The target is the addiction module antidote protein from Hyphomicrobiales, shown here as a sequence that may be only one domain of it.

Target sequence: MAIETTPWEGTELLTSDEAIQAYLEIAFEDGDTKDIAMALGNIAKAKGMTHVAKEAGITREALYKSLSEKGDPKLSTLLGVMKALGLQLTVTPAHEAA

Starting binder, a nanobody numbered sequentially along the chain: QVQLQESGGGLVQPGGSLRLSCAASGSTSRLYVMGWYRQTPGNQRELVATILSNVVAPYADSLKGRFTISRENAENTVYLQMNSLKPEDTAIYYCKYIQLNFRRPNEDYWGQGTQVTVSS

The structures and binding outcomes described here were all computed by a structure prediction model, and none was measured.

## Mutant 1: positions 57 and 102

The first mutant carried two replacements, A to I at position 57 in CDR2 and F to Y at position 102 in CDR3. It was predicted to stick to the target better than the parent sequence, meaning the best design so far, here the starting nanobody. A57 had made no steady contact, whereas I57 rested against the target's A19. F102 had already lain against the target's Y23, A27, D35 and A39, with its backbone hydrogen-bonded to N42. Y102 kept all of this, and its side chain added hydrogen bonds to the backbone of Y23 and A27. The binder also shifted, and its V33 lost W8. The tyrosine's hydroxyl probably helped, but the two replacements were not separated. Both were carried forward.

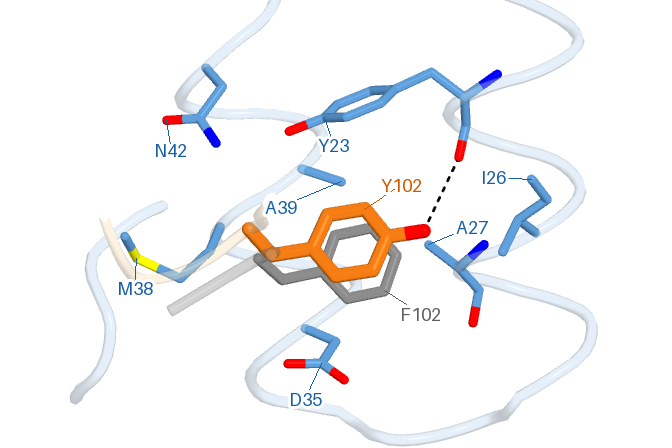
F to Y at position 102, near the target's Y23, I26, A27, D35, M38, A39 and N42; the old side chain is gray, the new one orange and the target's residues blue. The close-ups each come from a single predicted structure, whose polar contacts are dashed; the description keeps to bonds found in a majority of the models.

## Mutant 2: positions 30 and 109

This mutant combined R to N at position 30 in CDR1 with Y to I at position 109 in CDR3. There was reason to expect weaker binding to the target than the parent sequence gave, according to the model. R30 had formed salt bridges with the target's E29 and D30, and N30 held nothing steadily. Position 109 touched no target residue before or after, so the likelier cause was the loss of a positive charge facing two acids. The binder's R103 also lost its packing against E69. The parent sequence was kept.

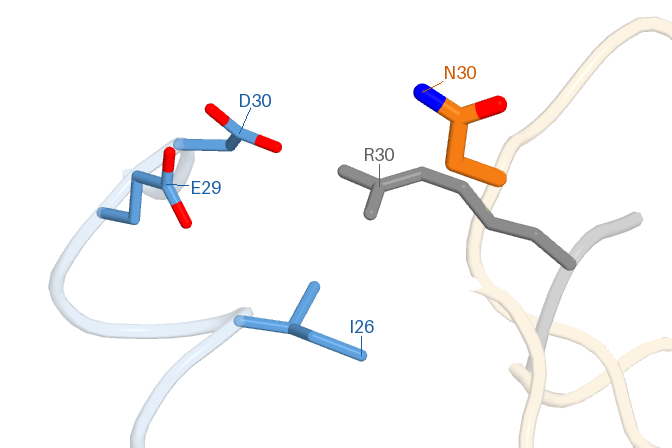
R to N at position 30, near the target's I26, E29 and D30.

## Mutant 3: positions 52, 58 and 106

Three replacements came together: L to F at position 52 and P to K at position 58, both in CDR2, and N to A at position 106 in CDR3. Predicted affinity for the target improved. L52 had covered A19 and A22, while F52 reached L13, A22, Y23 and I26. P58 had leaned on E18, and K58 instead formed a salt bridge with E12. N106 gave up a backbone hydrogen bond and packing with W8, and A106 merely came near T5 and T6. The larger aromatic ring and the new charge pair plausibly outweighed that loss, though no replacement was tested alone. All three were carried forward.

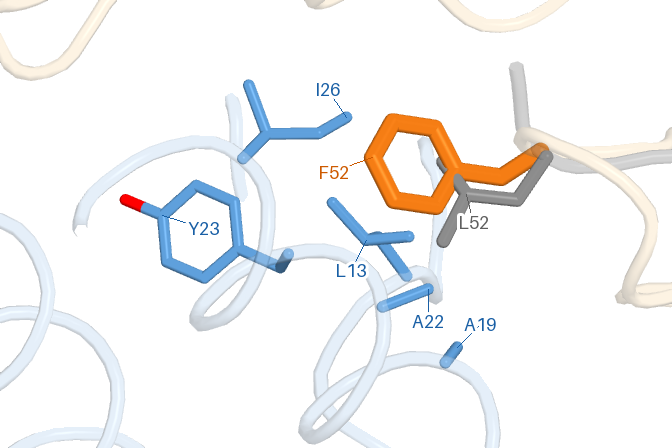
L to F at position 52, near the target's L13, A19, A22, Y23 and I26.

## Mutant 4: positions 57 and 109

Here I to W at position 57 in CDR2 was paired with Y to R at position 109 in CDR3. Taken on its own, the pair appeared to be binding-neutral in the model. I57 had rested on the target's L13, and W57 kept that contact while adding E12 and S16. R109, like Y109, made no steady contact. The binder's W110 gained packing on I3. Both isoleucine and tryptophan are bulky and hydrophobic, which may be why the swap made little difference. The parent sequence was kept.

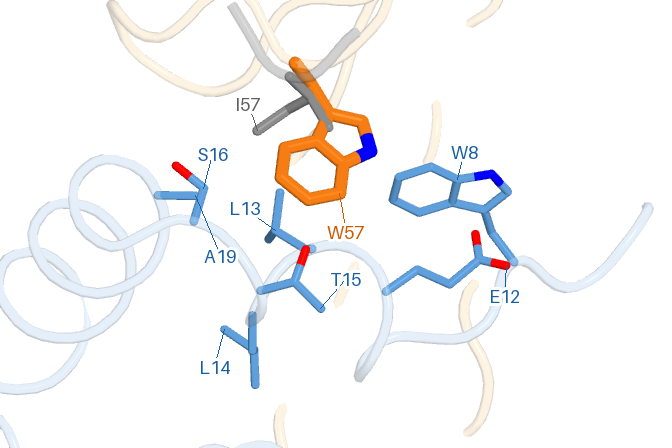
I to W at position 57, near the target's W8, E12, L13, L14, T15, S16 and A19.

## Mutant 5: positions 31, 100 and 103

The replacements were L to V at position 31 in CDR1, with L to H at position 100 and R to K at position 103, both in CDR3. The mutant was predicted to stick to the target worse than the parent sequence. V31 still touched Y23 and added I26. K103 preserved the arginine's packing on M38 and E69 and its salt bridge with E69. H100, however, left W8 for Y23, and I57 lost L13. Swapping a greasy leucine for a more polar histidine is the likeliest culprit, although the three changes were not isolated. The parent sequence was kept.

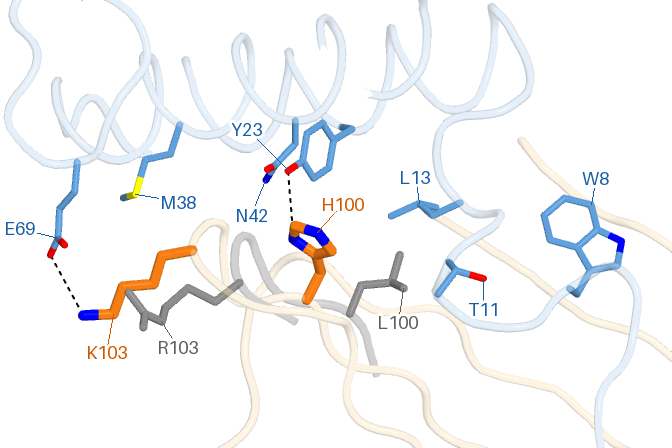
R to K at position 103 and L to H at position 100, near the target's W8, T11, L13, Y23, M38, N42 and E69.

## Mutant 6: positions 30 and 55

This mutant bore R to L at position 30 in CDR1 and V to N at position 55 in CDR2. There was reason to expect much weaker binding to the target, by the model's estimate. In the parent sequence, R30 packed against I26 and formed a salt bridge with E29, while V55 lay on E18 and A19. The model could not place the mutant reliably, so its new contacts cannot be read. Leucine cannot pair with an acid, and asparagine is a poorer hydrophobic partner than valine; either change may have contributed. The parent sequence was kept.

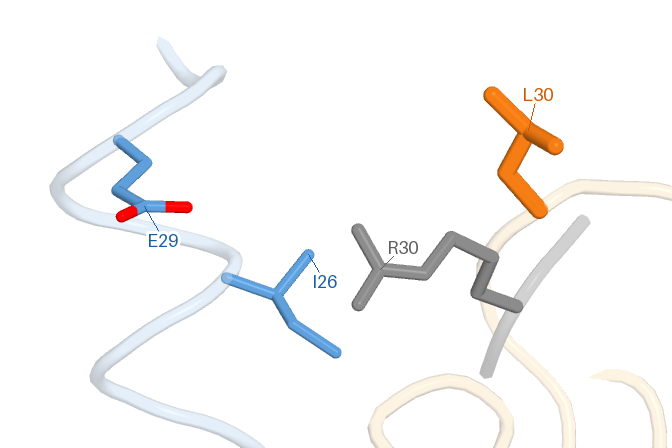
R to L at position 30, near the target's I26 and E29.

## Mutant 7: positions 102, 104 and 108

Three CDR3 replacements were combined: Y to H at position 102, R to Q at position 104 and D to G at position 108. Predicted affinity for the target worsened. H102 formed a hydrogen bond with Y23 but lost both the packing on A27 and the hydrogen bond to its backbone. Q104 gained contacts with P7, W8 and E9, where R104 had none. D108 had hydrogen-bonded to T6; G108 made a backbone hydrogen bond with E4, which also gained a salt bridge from the binder's K96. The new contacts evidently did not compensate, perhaps because histidine's smaller ring filled the site less well. The parent sequence was kept.

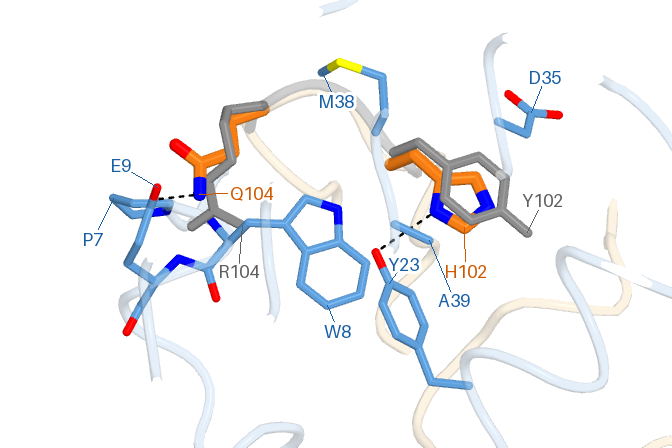
Y to H at position 102 and R to Q at position 104, near the target's P7, W8, E9, Y23, D35, M38 and A39.

## Mutant 8: positions 100 and 104

Two CDR3 residues changed, L to T at position 100 and R to D at position 104. Taken on its own, the pair appeared to disfavor binding strongly in the model. L100 had packed against the target's W8, whereas T100 only grazed L13. Position 104 had no steady contact with either residue. The contacts therefore point to position 100, where threonine is smaller and more polar than leucine, but the charge reversal at position 104 cannot be excluded. The parent sequence was kept.

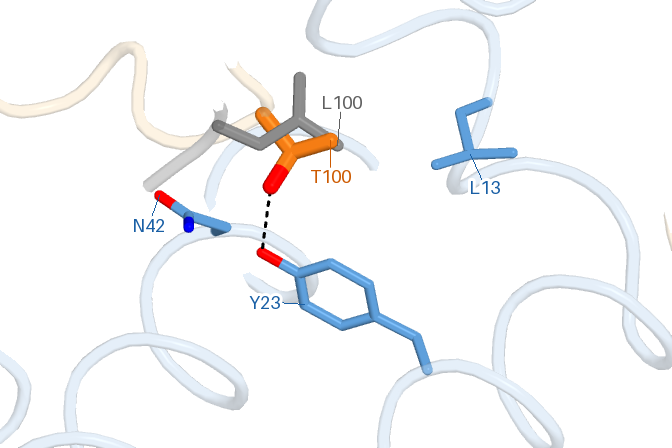
L to T at position 100, with the old binder laid onto the new pose, near the target's L13, Y23 and N42.

## Mutant 9: positions 57 and 102

This mutant carried I to E at position 57 in CDR2 and Y to D at position 102 in CDR3. It was predicted to stick to the target worse than the parent sequence. E57 was well occupied, touching L13, L14 and A19 and hydrogen-bonding with T15 and S16. D102 held nothing, losing the tyrosine's packing and its hydrogen bonds with A27 and N42. The binder shifted, bringing F52 onto L14 and L100 onto Y23. A small charged side chain probably could not replace the aromatic ring. The parent sequence was kept.

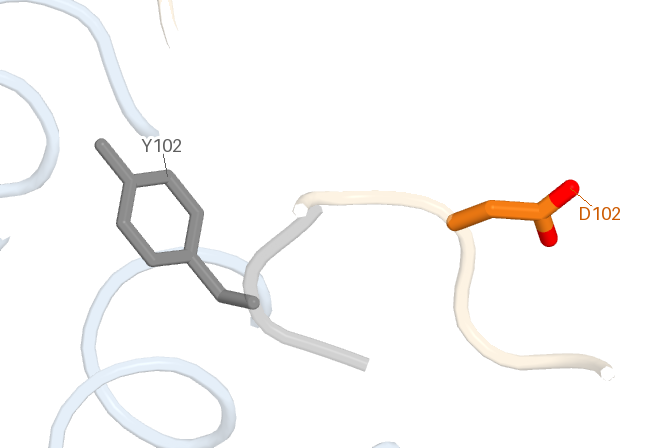
Y to D at position 102, with the old binder laid onto the new pose; no target residue is close enough to be drawn.

## Mutant 10: positions 52, 102 and 108

The replacements were F to V at position 52 in CDR2, with Y to M at position 102 and D to Y at position 108, both in CDR3. There was reason to expect far weaker binding to the target, on the model's evidence. F52 had packed on L13, A22, Y23 and I26, but V52 only skimmed A19 and A22. M102 kept A27, D35 and A39 while losing Y23 and its hydrogen bonds. Y108 gained contacts with E9 and G10, and V33, I57 and L100 each found a new neighbor, yet R103 lost its salt bridge with E69. Losing two aromatic rings at once probably mattered most. The parent sequence was kept.

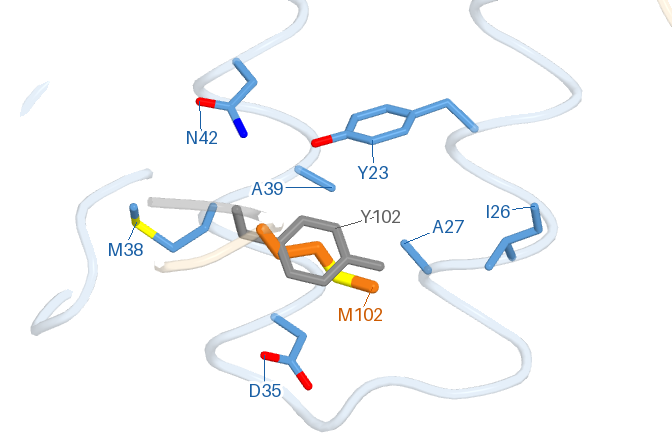
Y to M at position 102, near the target's Y23, I26, A27, D35, M38, A39 and N42.

## Mutant 11: positions 31, 55 and 103

Here L to F at position 31 in CDR1, V to M at position 55 in CDR2 and R to S at position 103 in CDR3 were combined. Predicted affinity for the target worsened greatly. In the parent sequence, L31 touched Y23, V55 covered E18 and A19, and R103 packed on M38 and E69 while forming a salt bridge with E69. The model gave no trustworthy placement for the mutant, so no replacement can be singled out. Serine's short, uncharged side chain could not have kept the salt bridge. The parent sequence was kept.

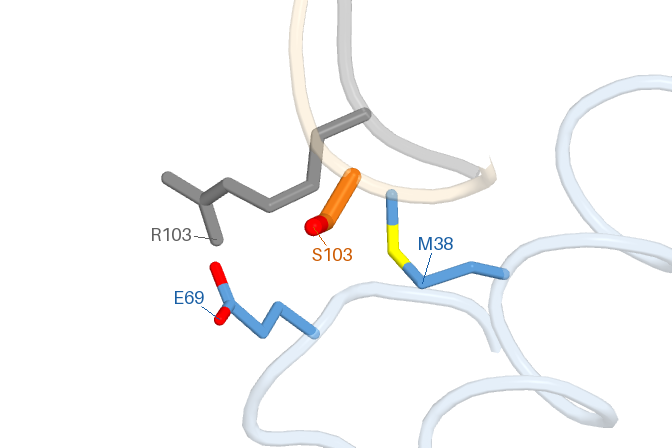
R to S at position 103, near the target's M38 and E69.

## Mutant 12: positions 53 and 101

This mutant paired S to V at position 53 in CDR2 with N to S at position 101 in CDR3. Taken on its own, the pair appeared to favor binding in the model. S53 had only brushed the target's A22, and V53 packed firmly against it. Position 101 made no steady contact before or after. Elsewhere, Y102 regained a hydrogen bond to the backbone of Y23 and R103 gained a salt bridge with D32, while F52 lost I26. Valine's greater hydrophobicity suits an alanine neighbor, although S101 may have contributed indirectly. Both replacements were carried forward.

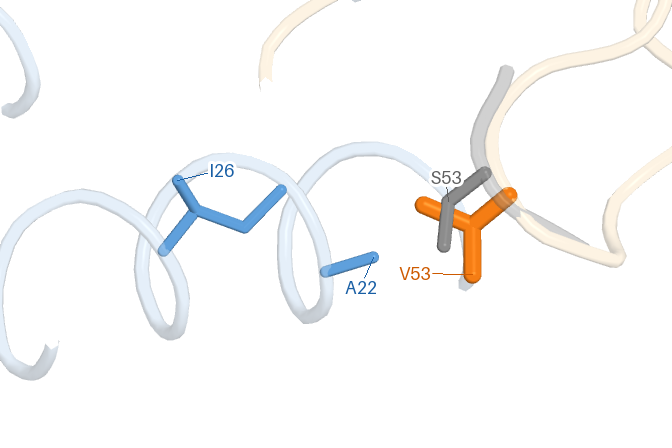
S to V at position 53, near the target's A22 and I26.

## Mutant 13: positions 55 and 96

The replacements were V to R at position 55 in CDR2 and K to W at position 96 in CDR3. The mutant was predicted to stick to the target worse than the parent sequence. R55 exchanged E18 and A19 for Q21 and A22 and formed a salt bridge with E25. W96 packed on L13, where K96 had only approached W8. The binder moved, however: F52 traded L13 for I26, I57 traded E12 for E18, and V53 lost A22. Accommodating two larger side chains may have disturbed the CDR2 packing. The parent sequence was kept.

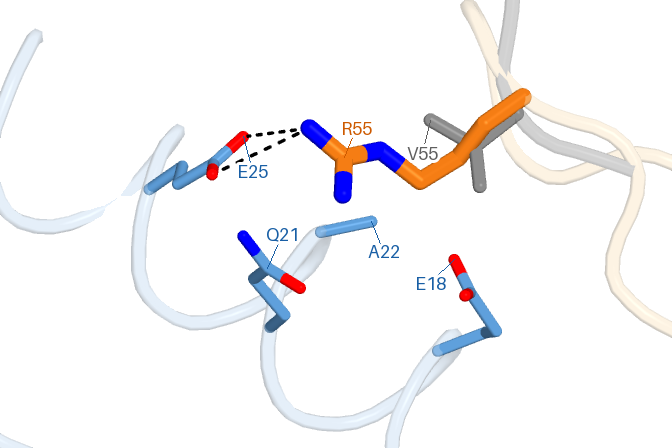
V to R at position 55, with the old binder laid onto the new pose, near the target's E18, Q21, A22 and E25.

## Mutant 14: positions 30 and 103

This mutant replaced two arginines, R to D at position 30 in CDR1 and R to N at position 103 in CDR3. There was reason to expect binding neither stronger nor weaker, as the model saw it. The binder's D30 still touched I26 but sat near the target's own D30, a like charge. N103 kept M38 and a hydrogen bond to E69, without the salt bridges to D32, D35 and E69. Y102 lost its side-chain hydrogen bonds but gained M38, and F52 gained I26. The contacts do not explain why so many lost charge pairs cost so little. The parent sequence was kept.

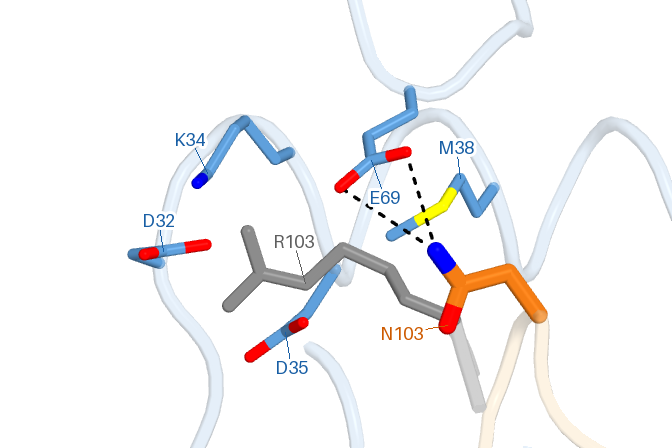
R to N at position 103, near the target's D32, K34, D35, M38 and E69.

## Mutant 15: positions 102 and 107

Two CDR3 replacements were made, Y to I at position 102 and E to Y at position 107. Predicted affinity for the target worsened greatly. I102 still packed on Y23, A27, D35 and A39, and added M38, but every hydrogen bond at this position vanished. E107 had rested on I3, and Y107 only hovered near I3, E4 and T5. V53, I57 and I98 also lost A22, E12 and W8, respectively. Isoleucine offers neither a ring nor a hydroxyl, a plausible part of the cost. The parent sequence was kept.

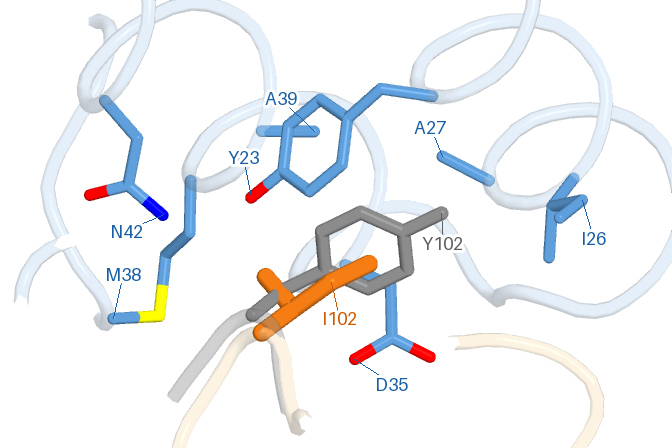
Y to I at position 102, near the target's Y23, I26, A27, D35, M38, A39 and N42.

## Mutant 16: positions 102 and 106

Y to W at position 102 was combined with A to Y at position 106, both in CDR3. Taken on its own, the pair appeared to disfavor binding in the model. W102 kept all the tyrosine's packing and added I26, but lost the hydrogen bonds to Y23, A27 and N42. Y106 packed on W8 and hydrogen-bonded to its backbone, where A106 had merely neared T5. F52 also gained I26. Tryptophan's extra bulk apparently did not make up for the missing hydrogen bonds. The parent sequence was kept.

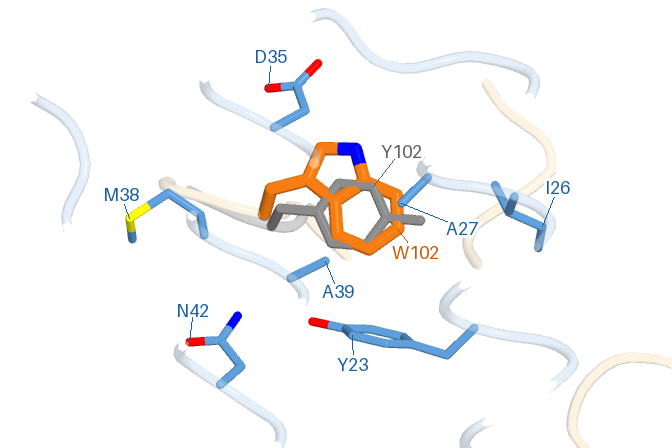
Y to W at position 102, near the target's Y23, I26, A27, D35, M38, A39 and N42.

## Mutant 17: positions 96 and 103

This mutant bore K to Y at position 96 and R to I at position 103, both in CDR3. It was predicted to stick to the target as well as the parent sequence. Position 96 stayed at the edge of W8 with either residue. I103 gave up the salt bridges to D32, D35 and E69 but still packed on K34, M38 and E69. That retained packing may have offset the lost charge. The parent sequence was kept.

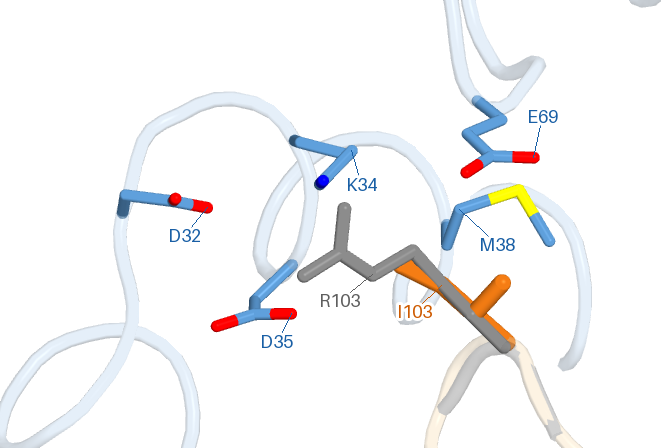
R to I at position 103, near the target's D32, K34, D35, M38 and E69.

## Mutant 18: positions 57 and 103

The replacements were I to R at position 57 in CDR2 and R to H at position 103 in CDR3. There was reason to expect much weaker binding to the target, in the model's view. I57 had packed on E12 and L13, and R57 held nothing steadily. H103 only skirted D35, M38 and E69. The binder shifted: V53 gained I26 and V56 gained E18 and A19, but L31, V55 and I98 lost I26, A19 and W8. Replacing a hydrophobic side chain with a charged one beside L13 was probably costly. The parent sequence was kept.

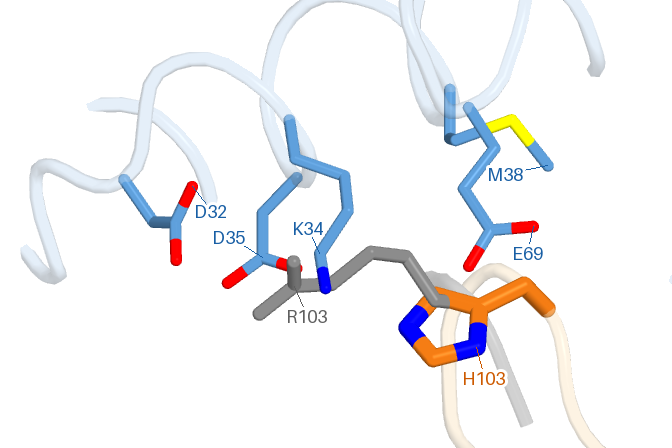
R to H at position 103, near the target's D32, K34, D35, M38 and E69.

## Mutant 19: positions 31, 103 and 106

Three replacements were combined: L to M at position 31 in CDR1, with R to I at position 103 and A to L at position 106, both in CDR3. Predicted affinity for the target worsened greatly. M31 kept Y23 and I26, and L106 made no steady contact. The binder shifted, so I103 now met T11, L13, L14, Y23 and N42. F52 lost A19, and Y102 lost its hydrogen bonds to the backbone of Y23 and A27. The same isoleucine had been neutral in Mutant 17, so it was probably not sufficient alone to cause the loss; the contacts do not settle which change was. The parent sequence was kept.

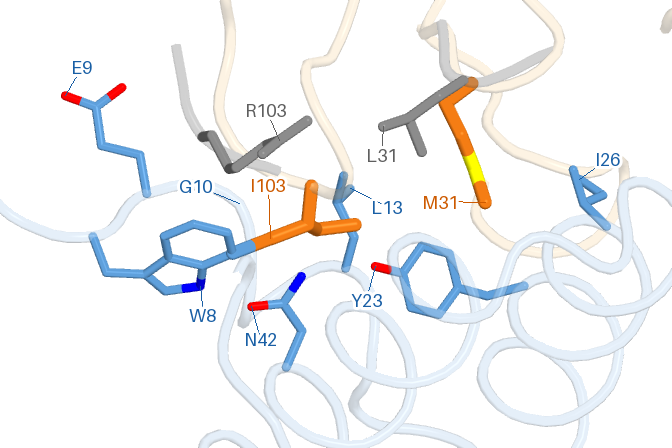
R to I at position 103 and L to M at position 31, with the old binder laid onto the new pose, near the target's W8, E9, G10, L13, Y23, I26 and N42.

## The final design

The best design was therefore Mutant 12, which combined the replacements of Mutants 1, 3 and 12. It was predicted to bind far better than the starting nanobody, with moderate confidence in its interface.

Final binder sequence: QVQLQESGGGLVQPGGSLRLSCAASGSTSRLYVMGWYRQTPGNQRELVATIFVNVVIKYADSLKGRFTISRENAENTVYLQMNSLKPEDTAIYYCKYIQLSYRRPAEDYWGQGTQVTVSS

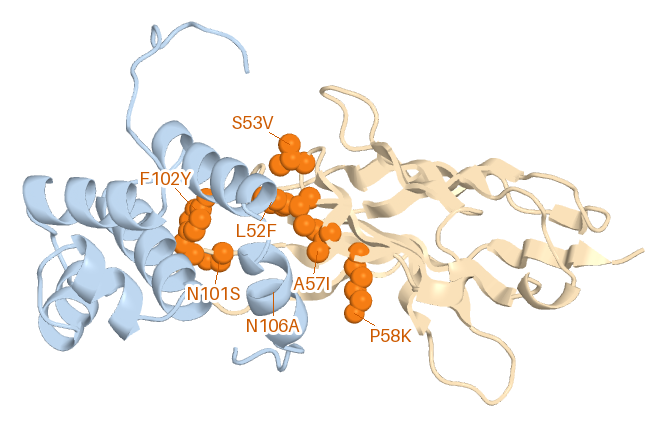
The whole final complex, with the target in pale blue, the binder in pale orange and the side chains that differ from the start as orange spheres.

## What this target wants from a binder

The predictions favor a hydrophobic binder surface against the target's helices, fringed by positive charge. Position 102 carries the center of the interface and favors tyrosine, which combines a ring with hydrogen bonds; H, D, M, I and W all appeared in weaker mutants, though always with other changes. Position 52 favors phenylalanine over valine, and position 53 a small hydrophobic residue such as valine. Position 57 favors bulky hydrophobic residues, with I and W equivalent and E and R best avoided. Position 55 favors valine, since N, M and R all came with losses. Position 100 favors leucine, which can cover W8, over H or T.

Lysine at position 58 suits E12, although it was tested only once and in company. Arginine at position 30 suits E29 and D30, and N and L there accompanied losses, but aspartate in Mutant 14 did not, so the charge may not be essential. Position 103 is more forgiving than its many salt bridges suggest, since N and I were each tolerated in one pairing. Most of these lessons come from combined changes, so single replacements would be the natural next test.